The target is a DUF469 domain-containing protein from Burkholderiales, possibly a single domain of it, and the binder is a nanobody.

Target sequence: MTKHRSRRQRKKLHVGEFQEFGFAFKTQLKDGAREEVFVDALLEEVIEPNGLEFGGWANGGFITKSERGSVSAEDRTALIDWLRARSDVASARVSELVDAWYTDFVTEDALAPVVG

Starting nanobody: QVQLVESGGGLVQAGGSLRLSCTASGRTDDISTRAWFRQAPGKEREFLATVTLKPPFAYYMDSVKGRFTISRDKGKNTVYLQMDSLKPEDTAVYYCTARPYSQYGEKYWGQGTQVTVSS

The site centres on the target's strand from E53 to W57, flanked by an acidic helix bearing D40, L43 and E44 and by a patch around F62 and W101. Numbering runs sequentially along each chain, without an antibody scheme. Substituted residues are always the binder's, and those they touch are the target's. Every structure and binding change here is computed, not measured.

## Positions 59 and 101

Y59 in CDR2 lies on target G56, G60 and G61, while Y101 in CDR3 grazes E48 and E53. Is complex formation favoured by Y59->F + Y101->G?

Predicted formation is unaffected, so the starting design remains the current lead. F59 covers N59, G60 and G61, and G101 has no lasting contact. The retained ring at 59 probably does much the same job.

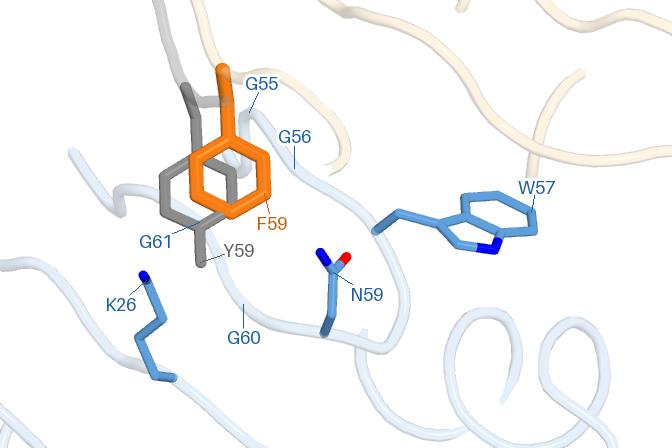
Y59->F near target N59, G60 and G61, with the old side chain gray, the new one orange and target residues blue. Only one of the repeated predictions is pictured each time, with dashes for its possible hydrogen bonds; the discussion ignores those that don't recur across predictions.

## Position 50

T50 in CDR2 rests on target G55 and G56. Would T50->P give a better binder?

No, a far worse one is predicted, and the candidate is dropped. The model cannot place it on the target with confidence. Proline lacks a backbone NH and may distort the binder's strand.

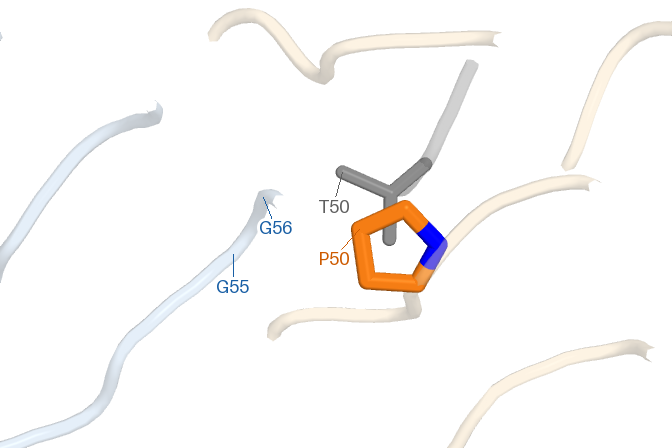
T50->P beside target G55 and G56.

## Positions 99 and 106

In CDR3, R99 touches target L43 and hydrogen-bonds to the F54 backbone, while E106 meets W57. What does R99->I + E106->F do to binding?

Predicted binding holds steady, and neither is kept. Both new side chains lean on target W57 in a different pose, perhaps trading polar contact for hydrophobic contact.

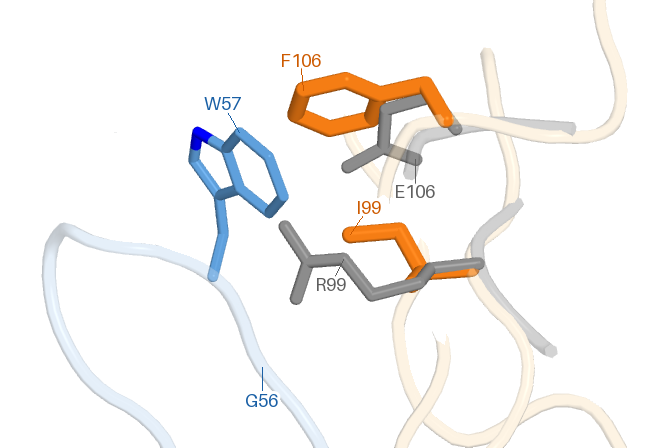
R99->I + E106->F near target G56 and W57, with the old binder overlaid on the new pose.

## Position 101

Y101 only skims target E48 and E53. Is the interaction likely to be reinforced by Y101->F?

Yes, the predicted gain is large, and this becomes the current lead. F101 meets S66, while binder S32 and T33 gain hydrogen bonds to E53 and the F54 backbone. Shedding the hydroxyl may let the ring, and the nearby loops, settle better.

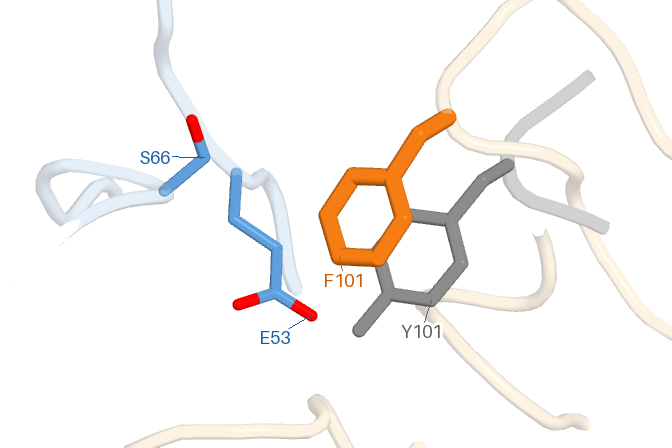
Y101->F near target E53 and S66.

## Positions 52, 54 and 104

In CDR2, T52 touches target E53 and K54 touches W101; Y104 in CDR3 covers D40, L43 and E44. Is binding lost with T52->L + K54->R + Y104->L?

No, it is predicted to be preserved, and the current lead stays. L52 spans E53 to G55, R54 adds a salt bridge to E20 and a hydrogen bond to the E67 backbone, and L104 touches E44 and E48. Gains in CDR2 may offset reduced coverage of the helix.

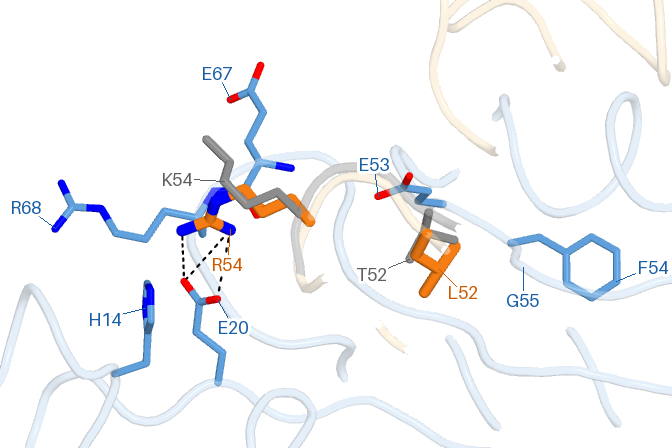
K54->R and T52->L near target E20, E53, F54, G55 and E67.

## Position 59

Y59 now covers target G55, G56 and N59 to G61, hydrogen-bonding to N59 and the G60 backbone. Is complex formation favoured by Y59->I?

It is strongly disfavoured in the prediction, so tyrosine stays. I59 still reaches N59 to G61, but the hydrogen bonds vanish and the pose shifts. Glycines leave the backbone exposed, which probably suits a flat ring better than a branched chain.

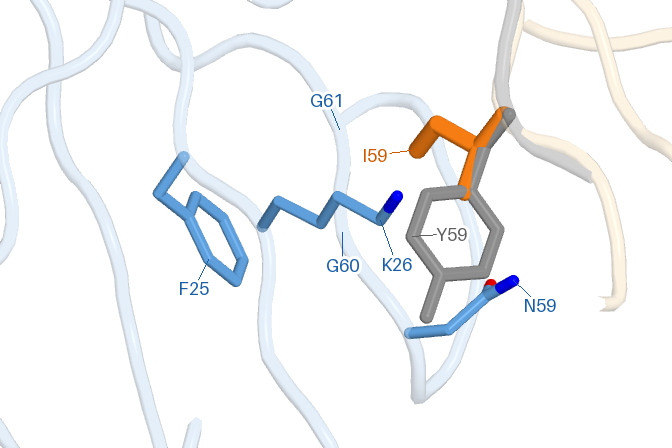
Y59->I near target N59, G60 and G61, with the old binder overlaid on the new pose.

## Positions 52, 57 and 101

T52 contacts target E53, F57 in CDR2 contacts F62, and F101 contacts S66. Would T52->L + F57->W + F101->E make a better binder?

No, a worse one is expected, and it is set aside. In a shifted pose, L52 meets G55 and the new tryptophan reaches F62 and T103 to V106. E101 sits against E53, so repulsion may contribute, though no substitution is isolated.

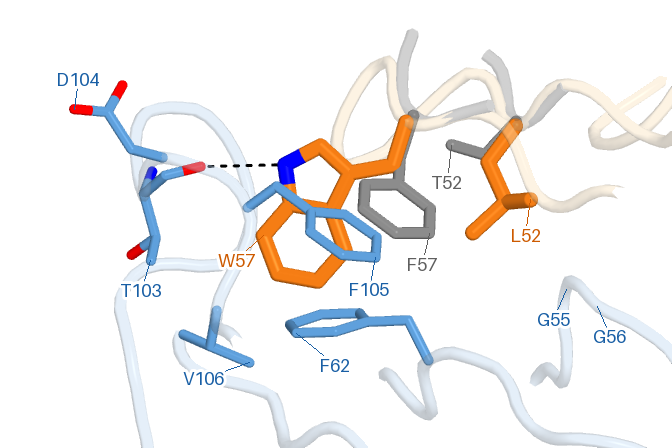
F57->W and T52->L near target G55, F62 and T103 to V106, with the old binder overlaid on the new pose.

## Positions 57 and 59

F57 leans on target F62, and Y59 spreads across the glycines around N59. What does F57->W + Y59->G do to binding?

It sharply weakens predicted binding, and both are discarded. The tryptophan touches G55, G61 and F62, but G59 holds nothing steadily. Removing the ring at 59 is a likely cause, given the isoleucine result.

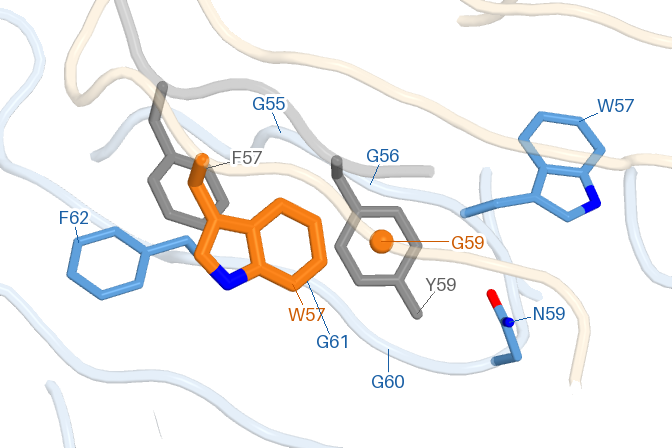
Y59->G + F57->W near target G55, G56 and N59 to F62.

## Position 32

S32 in CDR1 hydrogen-bonds to target E53. Is the interaction likely to be reinforced by S32->D?

No, the model leaves it about as it is, and serine stays. The pose changes, with D32 just brushing F54 and G55. The serine's bond therefore looks dispensable.

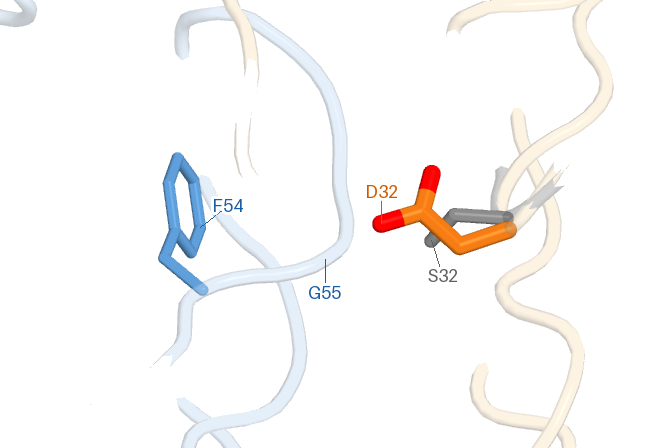
S32->D near target F54 and G55, with the old binder overlaid on the new pose.

## Positions 57 and 104

F57 touches target F62, while Y104 lies along D40, L43 and E44. Is binding lost with F57->W + Y104->R?

Yes, predicted binding declines steeply, and the pair is rejected. The tryptophan meets F62 and T103, R104 hardly reaches E48, and binder Y59 loses its hydrogen bond to N59. Lost helix contact or excess bulk at 57 could be responsible.

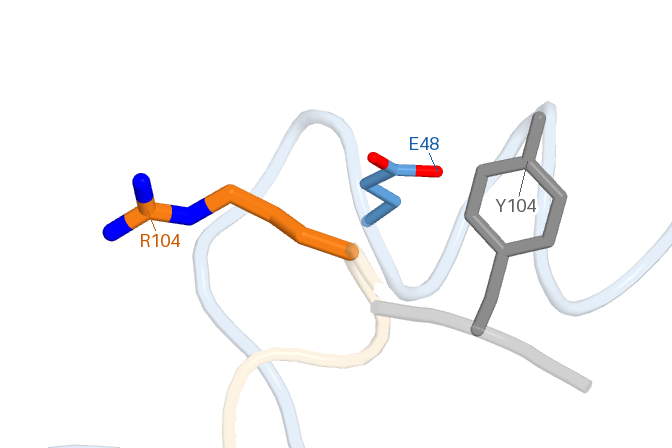
Y104->R near target E48, with the old binder overlaid on the new pose.

## Positions 52 and 55

T52 touches target E53, and P55 in CDR2 sits against T64, A100 and W101. Is complex formation favoured by T52->L + P55->V?

The prediction favours it, making this the current lead. L52 covers E53 and G55, and V55 keeps A100 and W101. Binder K54 gains a salt bridge to E20 and further hydrogen bonds, though S32 and T33 lose theirs. Replacing proline may free the loop to reseat, but the credit belongs to the pair.

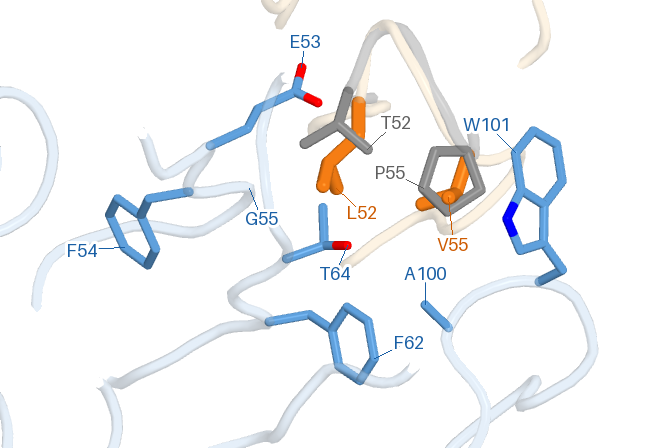
T52->L + P55->V near target E53, G55, A100 and W101.

## Positions 53 and 57

The backbone of L53 in CDR2 hydrogen-bonds to target E53, and F57 touches F62 and T103. Would L53->I + F57->R yield a better binder?

No, an equivalent one is predicted, so nothing carries forward. I53 loses steady contact, while R57 keeps F62 and bonds to the backbones of D99, A100 and T103. These changes may cancel.

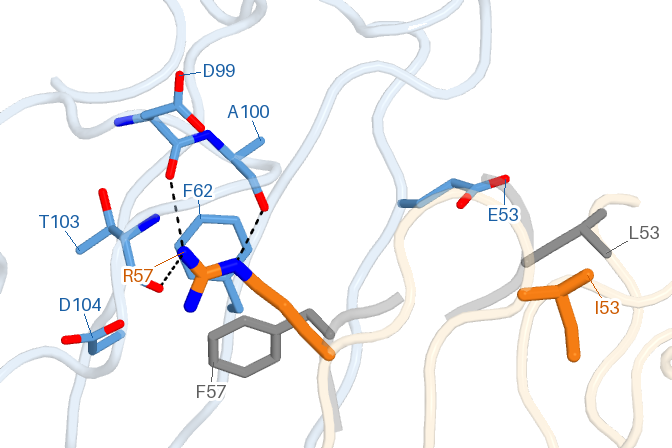
F57->R + L53->I near target E53, F62, D99, A100 and T103.

## Position 103

Q103 in CDR3 has no persistent target contact. What does Q103->D do to binding?

Nothing notable is predicted, and glutamine stays. D103 also stays clear of the target, probably too distant for its charge to matter.

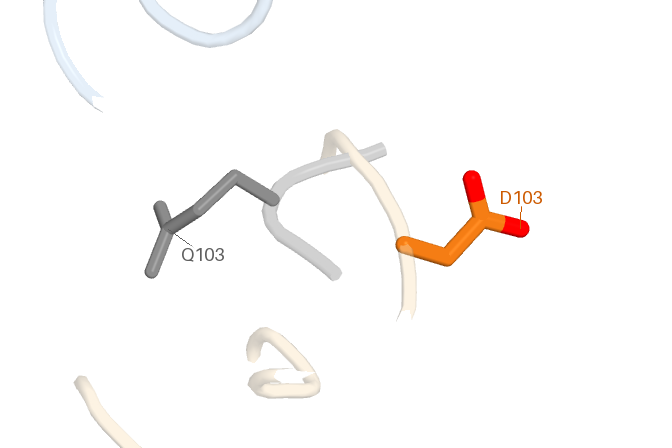
Q103->D, with the old binder overlaid on the new pose and no target residue close enough to draw.

## Position 99

R99 touches target L43 and hydrogen-bonds to the F54 and G56 backbones. Is the interaction likely to be reinforced by R99->D?

No, the model has it undermined, and arginine stays. D99 keeps no steady contact, and CDR2 loses several with E53. Aspartate is probably too short and ill-suited to an acidic surface, whereas the earlier isoleucine could find hydrophobic contact.

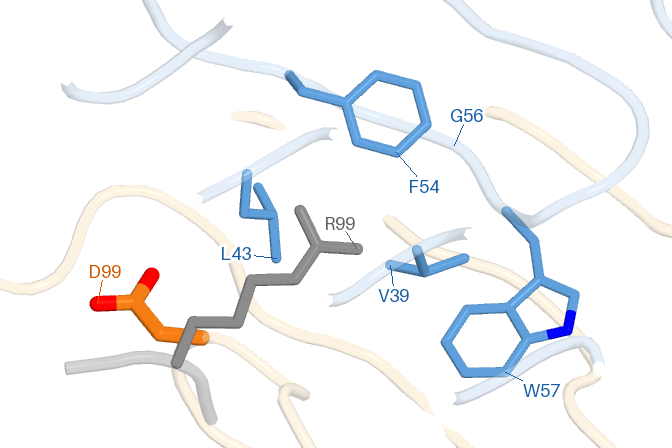
R99->D near target L43, F54 and G56.

## Positions 54, 57 and 104

K54 pairs with target E20, touches W101 and bonds to the K65, E67 and G69 backbones. F57 meets F62 and T103, and Y104 meets E44. Is binding lost with K54->R + F57->Y + Y104->L?

No, predicted binding improves, and this becomes the current lead. R54 forms salt bridges with both E20 and E53, Y57 keeps the same partners, and L104 touches L43 and E44. Arginine's broad charged tip and leucine's hydrophobic fit may both help, although they brought no gain in an earlier combination.

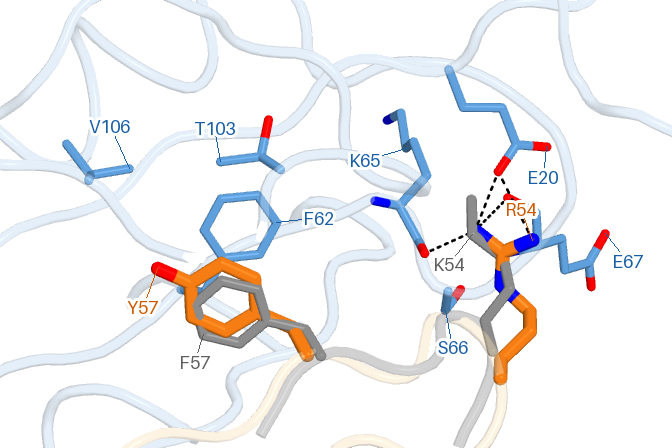
K54->R and F57->Y near target E20, F62, K65 to E67 and T103.

## Positions 54, 55 and 59

R54 bridges target E20 and E53, V55 touches A100 and W101, and Y59 covers the glycines and bonds to N59. Is complex formation favoured by R54->T + V55->H + Y59->I?

It is heavily disfavoured by the model, and the current lead stands. T54 hydrogen-bonds to E53 and H55 to W101, but the salt bridges go and I59 touches only G56 and G61. Y59->I was costly alone and probably contributes here.

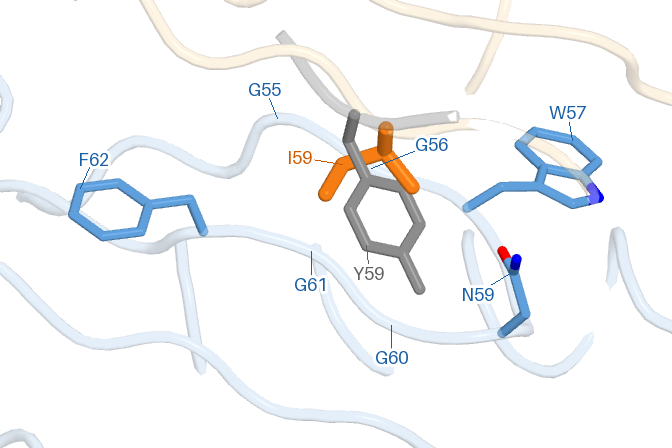
Y59->I near target G56, N59, G60 and G61.

## Positions 33, 57 and 59

T33 in CDR1 skims target F54 and G55, Y57 touches F62 and T103, and Y59 lies over G56 and N59 to G61. Would T33->H + Y57->I + Y59->S give a better binder?

No, a worse one is predicted, and it is dropped. H33 grazes F54, I57 keeps only F62, and S59 bonds to the G55 backbone. Binder R99 also loses its hydrogen bonds. A small polar residue apparently cannot replace the ring at 59, though the other substitutions may share responsibility.

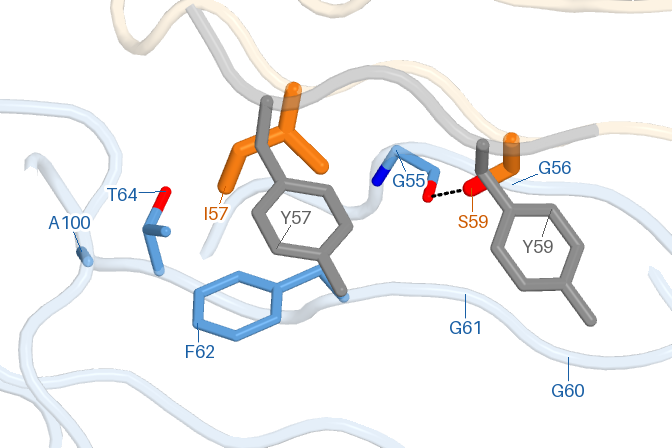
Y59->S and Y57->I near target G55, G56, G60, G61 and F62.

## Position 103 again

In the current lead, Q103 lightly brushes target E48. What does Q103->D do to binding here?

Predicted binding again holds steady, and the substitution is not kept. D103 has no stable contact, suggesting a peripheral position.

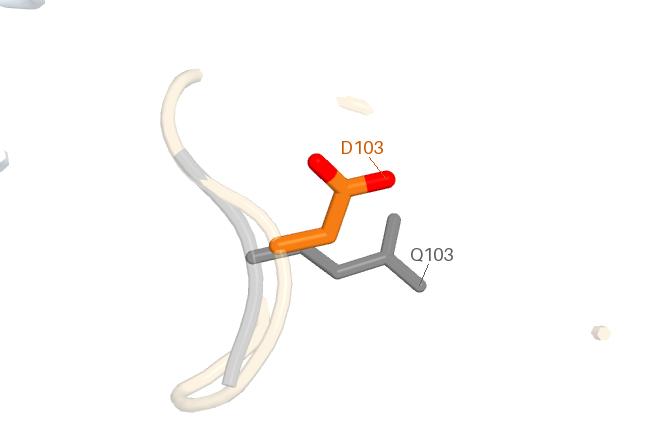
Q103->D, with no target residue near enough to draw.

## What the target wants

The best design carries T52->L + K54->R + P55->V + F57->Y + Y101->F + Y104->L. It has a confidently modelled interface and is predicted to bind far better than the start.

Final nanobody: QVQLVESGGGLVQAGGSLRLSCTASGRTDDISTRAWFRQAPGKEREFLATVLLRVPYAYYMDSVKGRFTISRDKGKNTVYLQMDSLKPEDTAVYYCTARPFSQLGEKYWGQGTQVTVSS

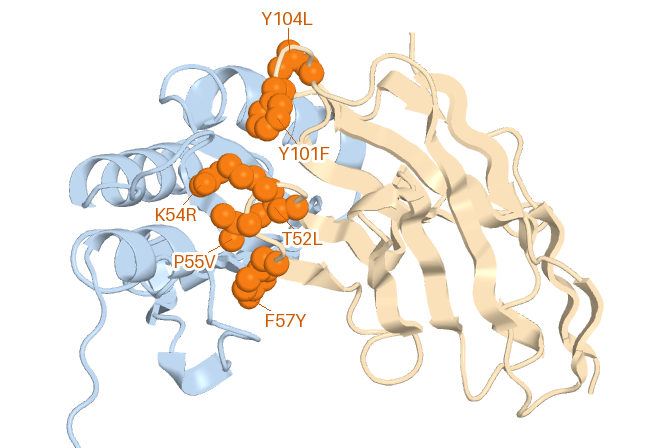
The final complex, with the target pale blue, the binder pale orange and side chains that differ from the start as orange spheres.

The predictions favour a flat aromatic ring at binder position 59 over the target's glycines, and phenylalanine at 101 beside E53 and S66, the only substitution to give a gain alone. They favour a long, positive side chain at 54 facing E20 and E53, while arginine at 99 suits the exposed strand backbone. Hydrophobic residues at 52, 55 and 104 and tyrosine at 57 fit well, though these, like R54, improved the design only in combinations. Binder F37, F47 and E106 complete the interface around target W57.

The predictions argue against proline at 50, aspartate at 99 and non-aromatic residues at 59. Glutamate at 101, arginine at 104 and tryptophan at 57 are suspect too, having appeared only in combinations that fared worse. Positions 32 and 103 tolerate aspartate without gaining from it.